A nanobody against a bacterial recombinase catalytic domain

The surface we are looking at combines an apolar patch, made of leucines and aromatic residues, with an acidic stretch near the end of the chain. It belongs to a bacterial resolvase/invertase-type recombinase catalytic domain-containing protein, and the binder covering it was a 124-residue nanobody. Every structure and binding effect here was computed, and none was measured.

The target sequence: MNIGYARVSTSGQDLELQRQLLTQSGCARIFEEKISGAKMERPELMRLLDHLRPGDVVVVSRLDRLARSTIDLLSIAEQLNRLGAGLQSLSEPWLSFSEDDRTI

The starting nanobody: QVQLQESGGGLVQAGGSLRLSCATSTHLSSIYSIAWFRQAPGKEREFVAVLRLRRGRTDYANSVKNRFTISRDNAKNTVYLQMNSLKPEDTAVYYCAARRYRPDGTVSLGYSNWGQGTQVTVSS

Predicted complex (target, then binder):
């Protein structure tokens, strides 16, 4: 199942564009957040991760919607790997991965 | 630890073709994906194409879609970039890079191994 995640730090106009792109990509469900710049908590991302099943693919329009830093992105990617879930970025396809492509 | 070597660059007229090669020091089965990037003078490195080796899935930058094709030869441990209908804006140094499996079979996030690059120059 493709599950979308959208995030903005300010007004929601960019959020509507992210919704459109994720819907066009076949996301069955989209989790959305509006998070002020300094906040570290992402409750909708946590809810998304709690709903993941092996073979699900998390879809984002850009990786910077998912993570604020390289360290953060690595941490999220590690968690997805352990859950047997994939990651698809619409803007960075060379960094996407899925369960079908893993060894084991 | 994966070593990559690009070859096949050169000077070509607009509308022409080149095939780049990325030879790897390991069997392709140990590599998750091979991607091509390019960097023109004064510009940032940009994505060109990626081949995910297990199932052969590909993606291309919009600027090269339908003109470039990424492919492989397992026996030679080599990935190719066939570049057709070349334009002056394709002039750049082309790099191949590898994204590896970790020991546990999961996928590393980044591209940790890069070739030295091969120059492609397209004259008008």
């Amino acid at each position: 199942m493709n599950i979308g995640y959208a995030r903005v730090s300010t007004s929601g106009q960019d959020l509507e564009l992210q919704r459109q792109l994720l819907t066009q990509s076949g996301c069955a469900r989209i989790f959305e957040e509006k998070i002020s710049g300094a906040k570290m908590e992402r409750p909708e991302l946590m809810r998304l991760l709690d709903h993941l099943r092996p073979g699900d693919v998390v879809v984002v329009s850009r990786l910077d919607r998912l993570a604020r830093s390289t360290i953060d992105l690595l941490s999220i990617a590690e968690q997805l790997n352990r859950l047997g879930a994939g990651l698809q970025s619409l803007s960075e396809p060379w960094l996407s991965f899925s369960e079908d492509d893993r060894t084991i | 630890q994966v070593q990559l070597q690009e070859s096949g660059g050169g000077l070509v007229q607009a509308g022409g073709s080149l095939r780049l090669s990325c030879a790897t020091s390991t069997h392709l089965s140990s590599i998750y994906s091979i991607a091509w990037f390019r960097q023109a003078p004064g510009k940032e490195r940009e994505f060109v194409a990626v081949l995910r080796l297990r199932r052969g899935r590909t993606d291309y930058a919009n600027s090269v879609k339908n003109r470039f094709t990424i492919s492989r030869d397992n026996a030679k441990n080599t990935v190719y970039l066939q570049m057709n209908s070349l334009k002056p804006e394709d002039t750049a140094v082309y790099y191949c890079a590898a994204r590896r499996y970790r020991p546990d079979g999961t996928v590393s996030l980044g591209y940790s191994n890069w070739g030295q690059g091969t120059q492609v120059t397209v004259s008008s």

Numbering runs sequentially along each chain and follows no antibody scheme. At the start, the binder's F37, F47, V50 and Y111 gathered around target W94, while its R99 hydrogen-bonded to the backbone of target W94, L95 and S96. CDR1 and CDR2 faced the acidic stretch around target D100 and D101, and CDR3 reached the helix bearing target L73 through N81. A script chose the mutations, each time modifying the best design so far, the current lead.

1. In the D104N/L109F variant, predicted recognition of the target was better. Both mutations lay in CDR3. Binder L109 had rested against target L73 and L74, and phenylalanine extended that contact to A77 and L95. Position 104 went from grazing target I104 to having no steady partner. Fuller coverage of the apolar patch is a plausible explanation, though the mutations were not separated. Both were carried forward.

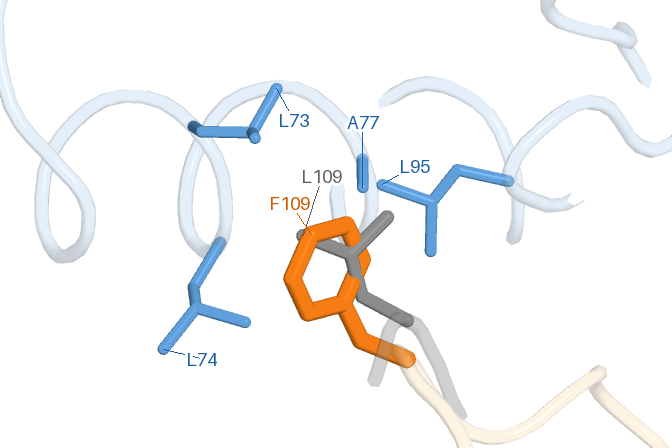
L109F beside target L73, L74, A77 and L95, with the old side chain gray, the new one orange and target residues blue. In every panel, a dashed line is a polar contact in that particular model; the description keeps to bonds found in a majority of the models.

2. R55K, in CDR2, was scored as a predicted loss. Arginine had hydrogen-bonded to the backbone of target D100 and T103, whereas lysine simply lay against D100. The charge was unchanged, so the branched, hydrogen-bonding tip of arginine probably mattered. The lead stood.

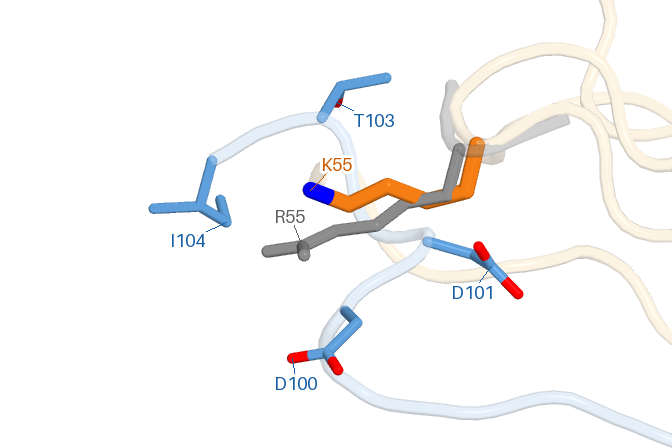
R55K with target D100, D101, T103 and I104.

3. With V107W, the binder outperformed the current lead in the model. This CDR3 valine had touched target R102 and made a backbone hydrogen bond to target N81. Tryptophan gave up that bond but spread across target F97, S98, E99, D101 and R102, and binder R55 and R57 gained salt bridges to target D100. The broad ring apparently suited this stretch, and the variant became the lead.

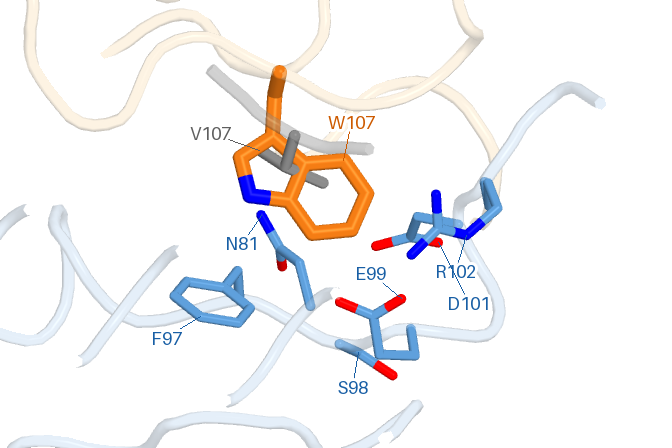
V107W with target N81 and F97, S98, E99, D101 and R102.

4. With R52M/Y101H, modelled binding dropped sharply. In CDR2, R52 had hydrogen-bonded to the backbone of target P93; methionine only rested against target D101. In CDR3, histidine traded the tyrosine's bond to the target D101 backbone for one to target T103. The salt bridges to target D100 also disappeared. Either mutation could have been responsible, and neither was kept.

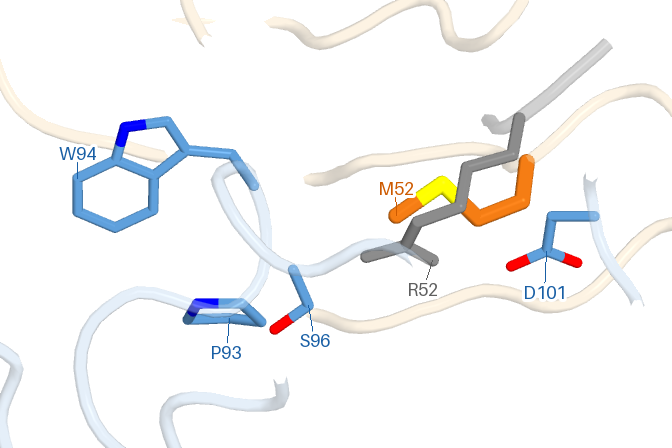
R52M with target P93, W94, S96 and D101.

5. The Y32D variant probably bound much worse. This CDR1 tyrosine had packed against target F97 and D101 and hydrogen-bonded to both D101 and the S98 backbone. Aspartate hardly reached D101, and the whole pose shifted. Losing the ring and its hydroxyl likely hurt, perhaps compounded by placing an acid near an acid.

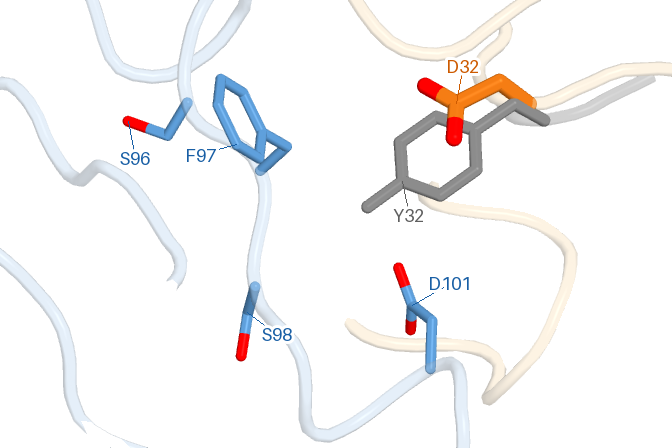
Y32D with target S96, F97, S98 and D101.

6. Y101K/Y111R made for a far worse predicted binder. Among these CDR3 tyrosines, Y101 had engaged target D101 and T103, while Y111 had lain against target W94 and L95 and bonded to the W94 backbone. The variant could not be placed reliably, so we cannot describe new contacts or divide the blame.

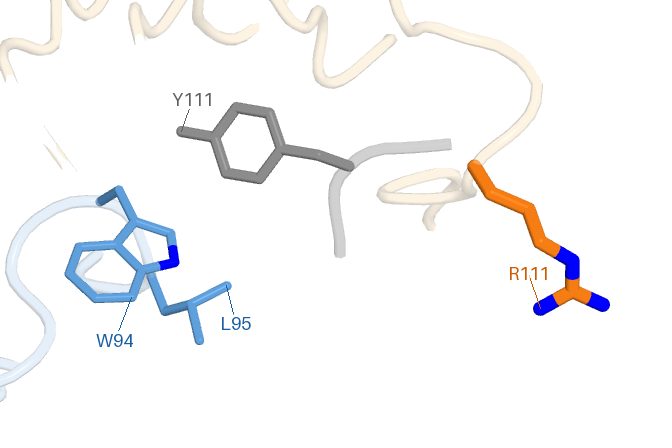
Y111R with target W94 and L95, the variant laid onto the earlier design's pose.

7. In the R52T variant, computed recognition was much poorer. The arginine's hydrogen bond to the target P93 backbone was gone, and threonine only brushed target D101. A short, neutral side chain presumably could not reach across to polar partners as arginine had.

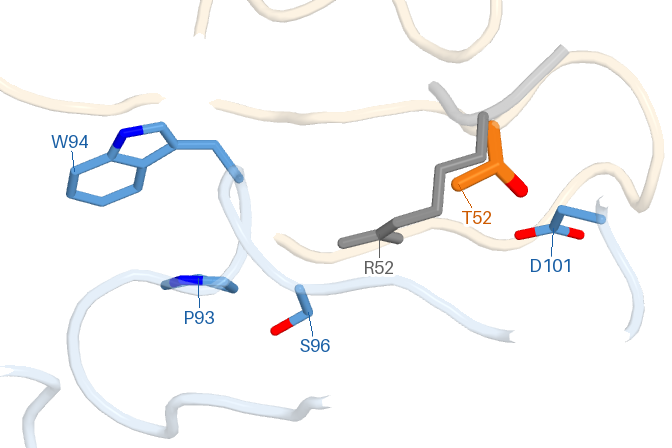
R52T with target P93, W94, S96 and D101.

8. The predicted verdict on N104G/W107V was a loss. Binder position 104 gave up only a glancing contact with target I104. Valine at 107 recovered the backbone bond to target N81 but surrendered most of the tryptophan's footprint, and the salt bridges to target D100 went too. This mirrored variant 3, which points toward the tryptophan, although the glycine may have contributed.

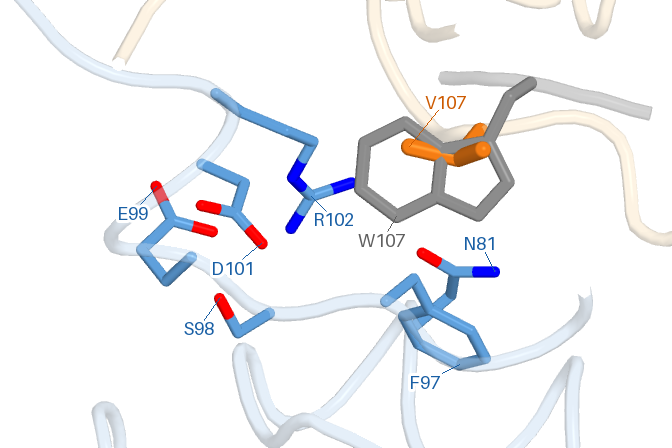
W107V with target N81 and F97, S98, E99, D101 and R102.

9. A35V/G105L underperformed the current lead in the model. In CDR1, valine packed against target W94, which alanine had scarcely reached. In CDR3, however, leucine lost the glycine's backbone-to-backbone hydrogen bond with target T103, and binder W107 lost contact with target S98 and D101. A side chain at 105 may have disturbed the loop, but the pair left that unresolved.

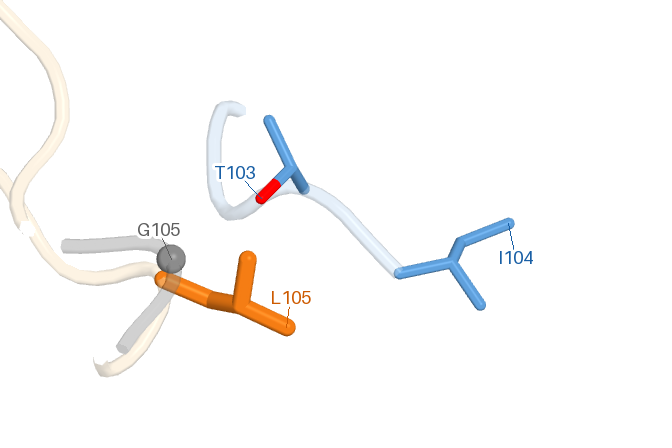
G105L with target T103 and I104.

10. With G105E/F109K, predicted binding fell steeply. Binder G105 had bonded to the target T103 backbone, and F109 had sat among target L73, L74, A77, L95 and F97. No trustworthy pose emerged. Burying a lysine in that apolar patch would be costly, though the glutamate could also have done harm.

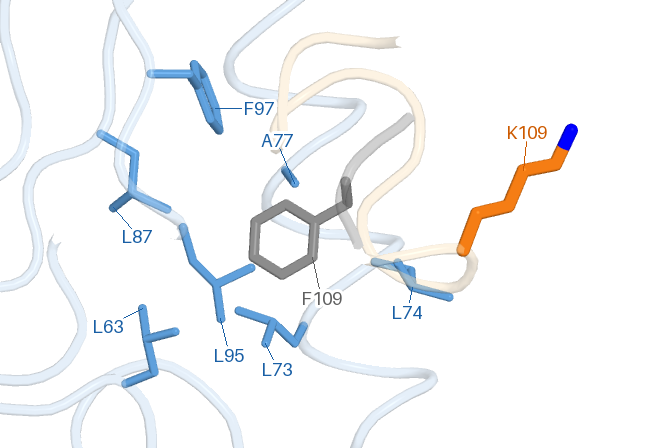
F109K with target L73, L74, A77, L95 and F97, the variant laid onto the earlier design's pose.

11. The Y101F variant was expected to bind far worse. Notice that only a hydroxyl was removed. The binder's tyrosine had bonded to the target D101 backbone and touched target T103, whereas phenylalanine lay against target R102. Binder G105 also lost its bond to T103. The hydroxyl may have helped position this part of CDR3, although variant 1 had improved despite losing the bond to D101.

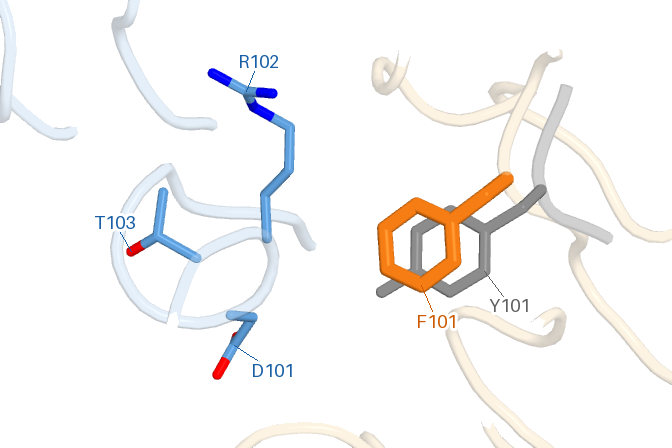
Y101F with target D101, R102 and T103.

12. D59E made for a better binder, by prediction. Both the old and the longer new acid, in CDR2, packed against target P93. Meanwhile, binder R52 switched its hydrogen bond from the target P93 backbone to target S98. These contacts do not clearly explain the gain. The mutation was carried into the new lead.

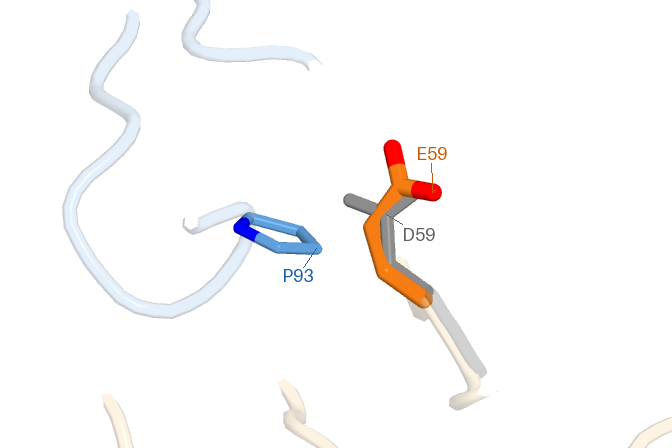
D59E with target P93.

13. In the R54G/F109Y variant, modelled recognition was far poorer. In CDR2, glycine replaced the arginine's packing on target D101 and T103 with a backbone bond to D101, and binder Y32, R52 and Y101 each lost hydrogen bonding seen in the lead. Tyrosine at 109 kept the phenylalanine's neighbors but brought a hydroxyl into apolar surroundings. Either change could account for the decline.

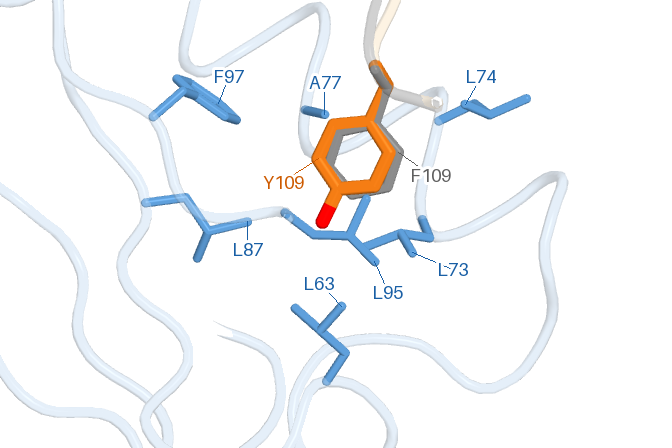
F109Y with target L73, L74, A77, L95 and F97.

14. R52K came out as a predicted loss. Arginine had been bonding to target S98, while lysine only skimmed target S96, F97, S98 and D101. The setback was smaller than threonine's against an earlier lead, suggesting that length and positive charge helped but could not replace arginine's hydrogen bonding.

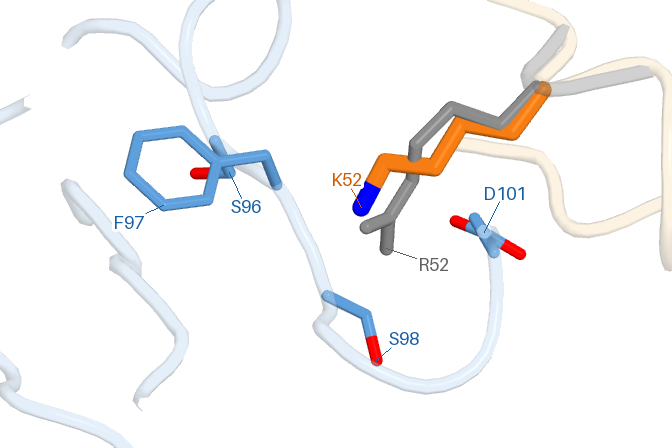
R52K with target S96, F97, S98 and D101.

15. With F109V, the binder fell short of the current lead in the calculations. Valine still touched target L73 and L74 but no longer reached A77, L95 or F97. This single mutation supported the reading of variant 1: being apolar was apparently not enough, and the side chain also had to fill the patch.

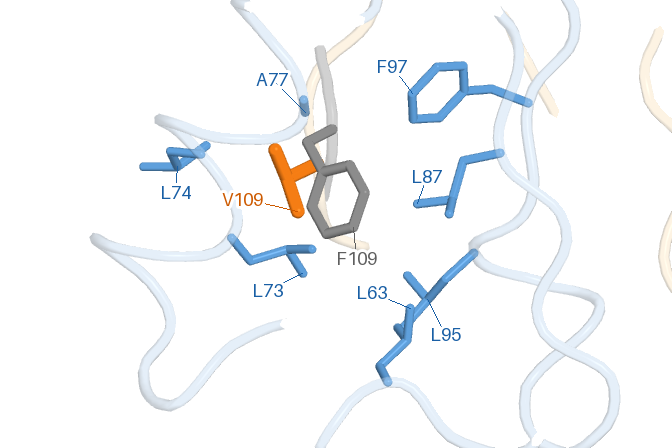
F109V with target L73, L74, A77, L95 and F97.

16. With Y32K/V50A, computed binding dropped heavily. The pair removed the tyrosine that engaged target F97, S98 and D101 and shortened a CDR2 valine that packed against target W94. The model found no dependable pose, so the individual effects stayed unknown.

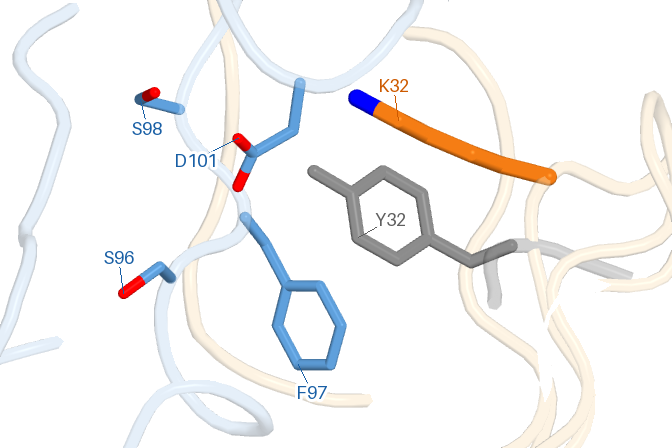
Y32K with target S96, F97, S98 and D101.

17. The Y111D variant probably bound far more weakly. Tyrosine had covered target W94 and L95 and bonded to the W94 backbone; aspartate held no lasting contact. Binder W107 also lost its packing on target S98 and D101. A small, charged group seemed a poor substitute for a ring against these apolar residues.

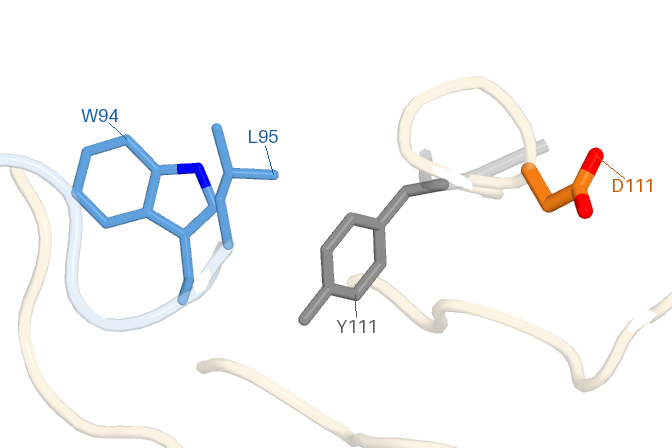
Y111D with target W94 and L95.

18. Y101H made for a worse predicted binder. Histidine kept the contact with target T103 but lost the hydrogen bond to the target D101 backbone. It cost less than phenylalanine had on an earlier lead, perhaps because its ring remained polar. The still larger drop in variant 4 therefore hints that R52M had added harm of its own.

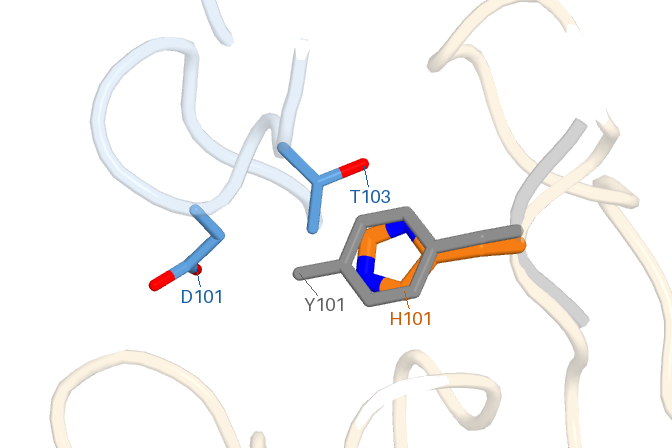
Y101H with target D101 and T103.

19. In the Y32A variant, predicted recognition was much poorer. Alanine retained none of the tyrosine's contacts with target F97, S98 and D101, and binder R55 lost its salt bridge to target D100. Since alanine is neutral, charge repulsion was probably not the whole story for Y32D; the tyrosine itself appeared to be needed.

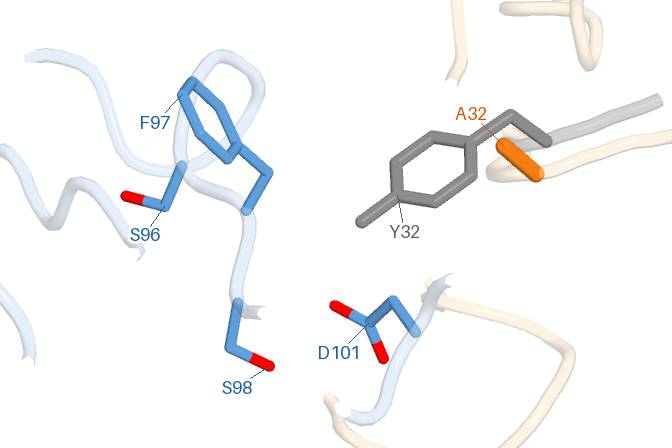
Y32A with target S96, F97, S98 and D101.

The best design overall was variant 12, carrying D59E/D104N/V107W/L109F. It was predicted to bind far better than the starting nanobody, with a confidently modelled interface.

Its sequence: QVQLQESGGGLVQAGGSLRLSCATSTHLSSIYSIAWFRQAPGKEREFVAVLRLRRGRTEYANSVKNRFTISRDNAKNTVYLQMNSLKPEDTAVYYCAARRYRPNGTWSFGYSNWGQGTQVTVSS

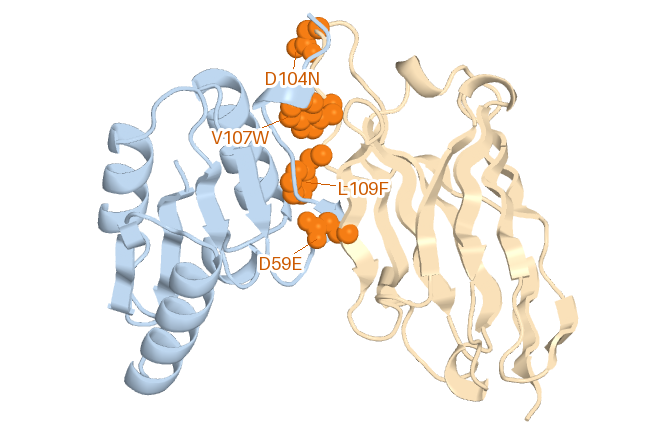
The whole final complex, with the target pale blue, the binder pale orange and the side chains that differ from the start as orange spheres.

So what did this target want? The predictions favored large aromatic side chains in CDR3: phenylalanine at binder position 109 for the patch around target L73, L74, A77, L95 and F97, tryptophan at 107 across target F97 through R102, and tyrosine at 111 against target W94 and L95. Near target D101, they favored tyrosines at binder positions 32 and 101, which could both pack and hydrogen-bond. In CDR2, they preferred arginine to lysine at 52 and 55, facing target S98 and D100, and glutamate to aspartate at 59, for reasons that remained unclear.

The evidence was thinner for binder R54, G105, V50 and N104, which changed only alongside other mutations. Binder F37, F47 and R99 around target W94, and the salt bridge from binder R102 to target E78, persisted but were never tested. On these predictions, a designer should avoid shrinking the aromatic residues, placing charges against the apolar surface, or assuming that a conservative swap will preserve a hydrogen bond.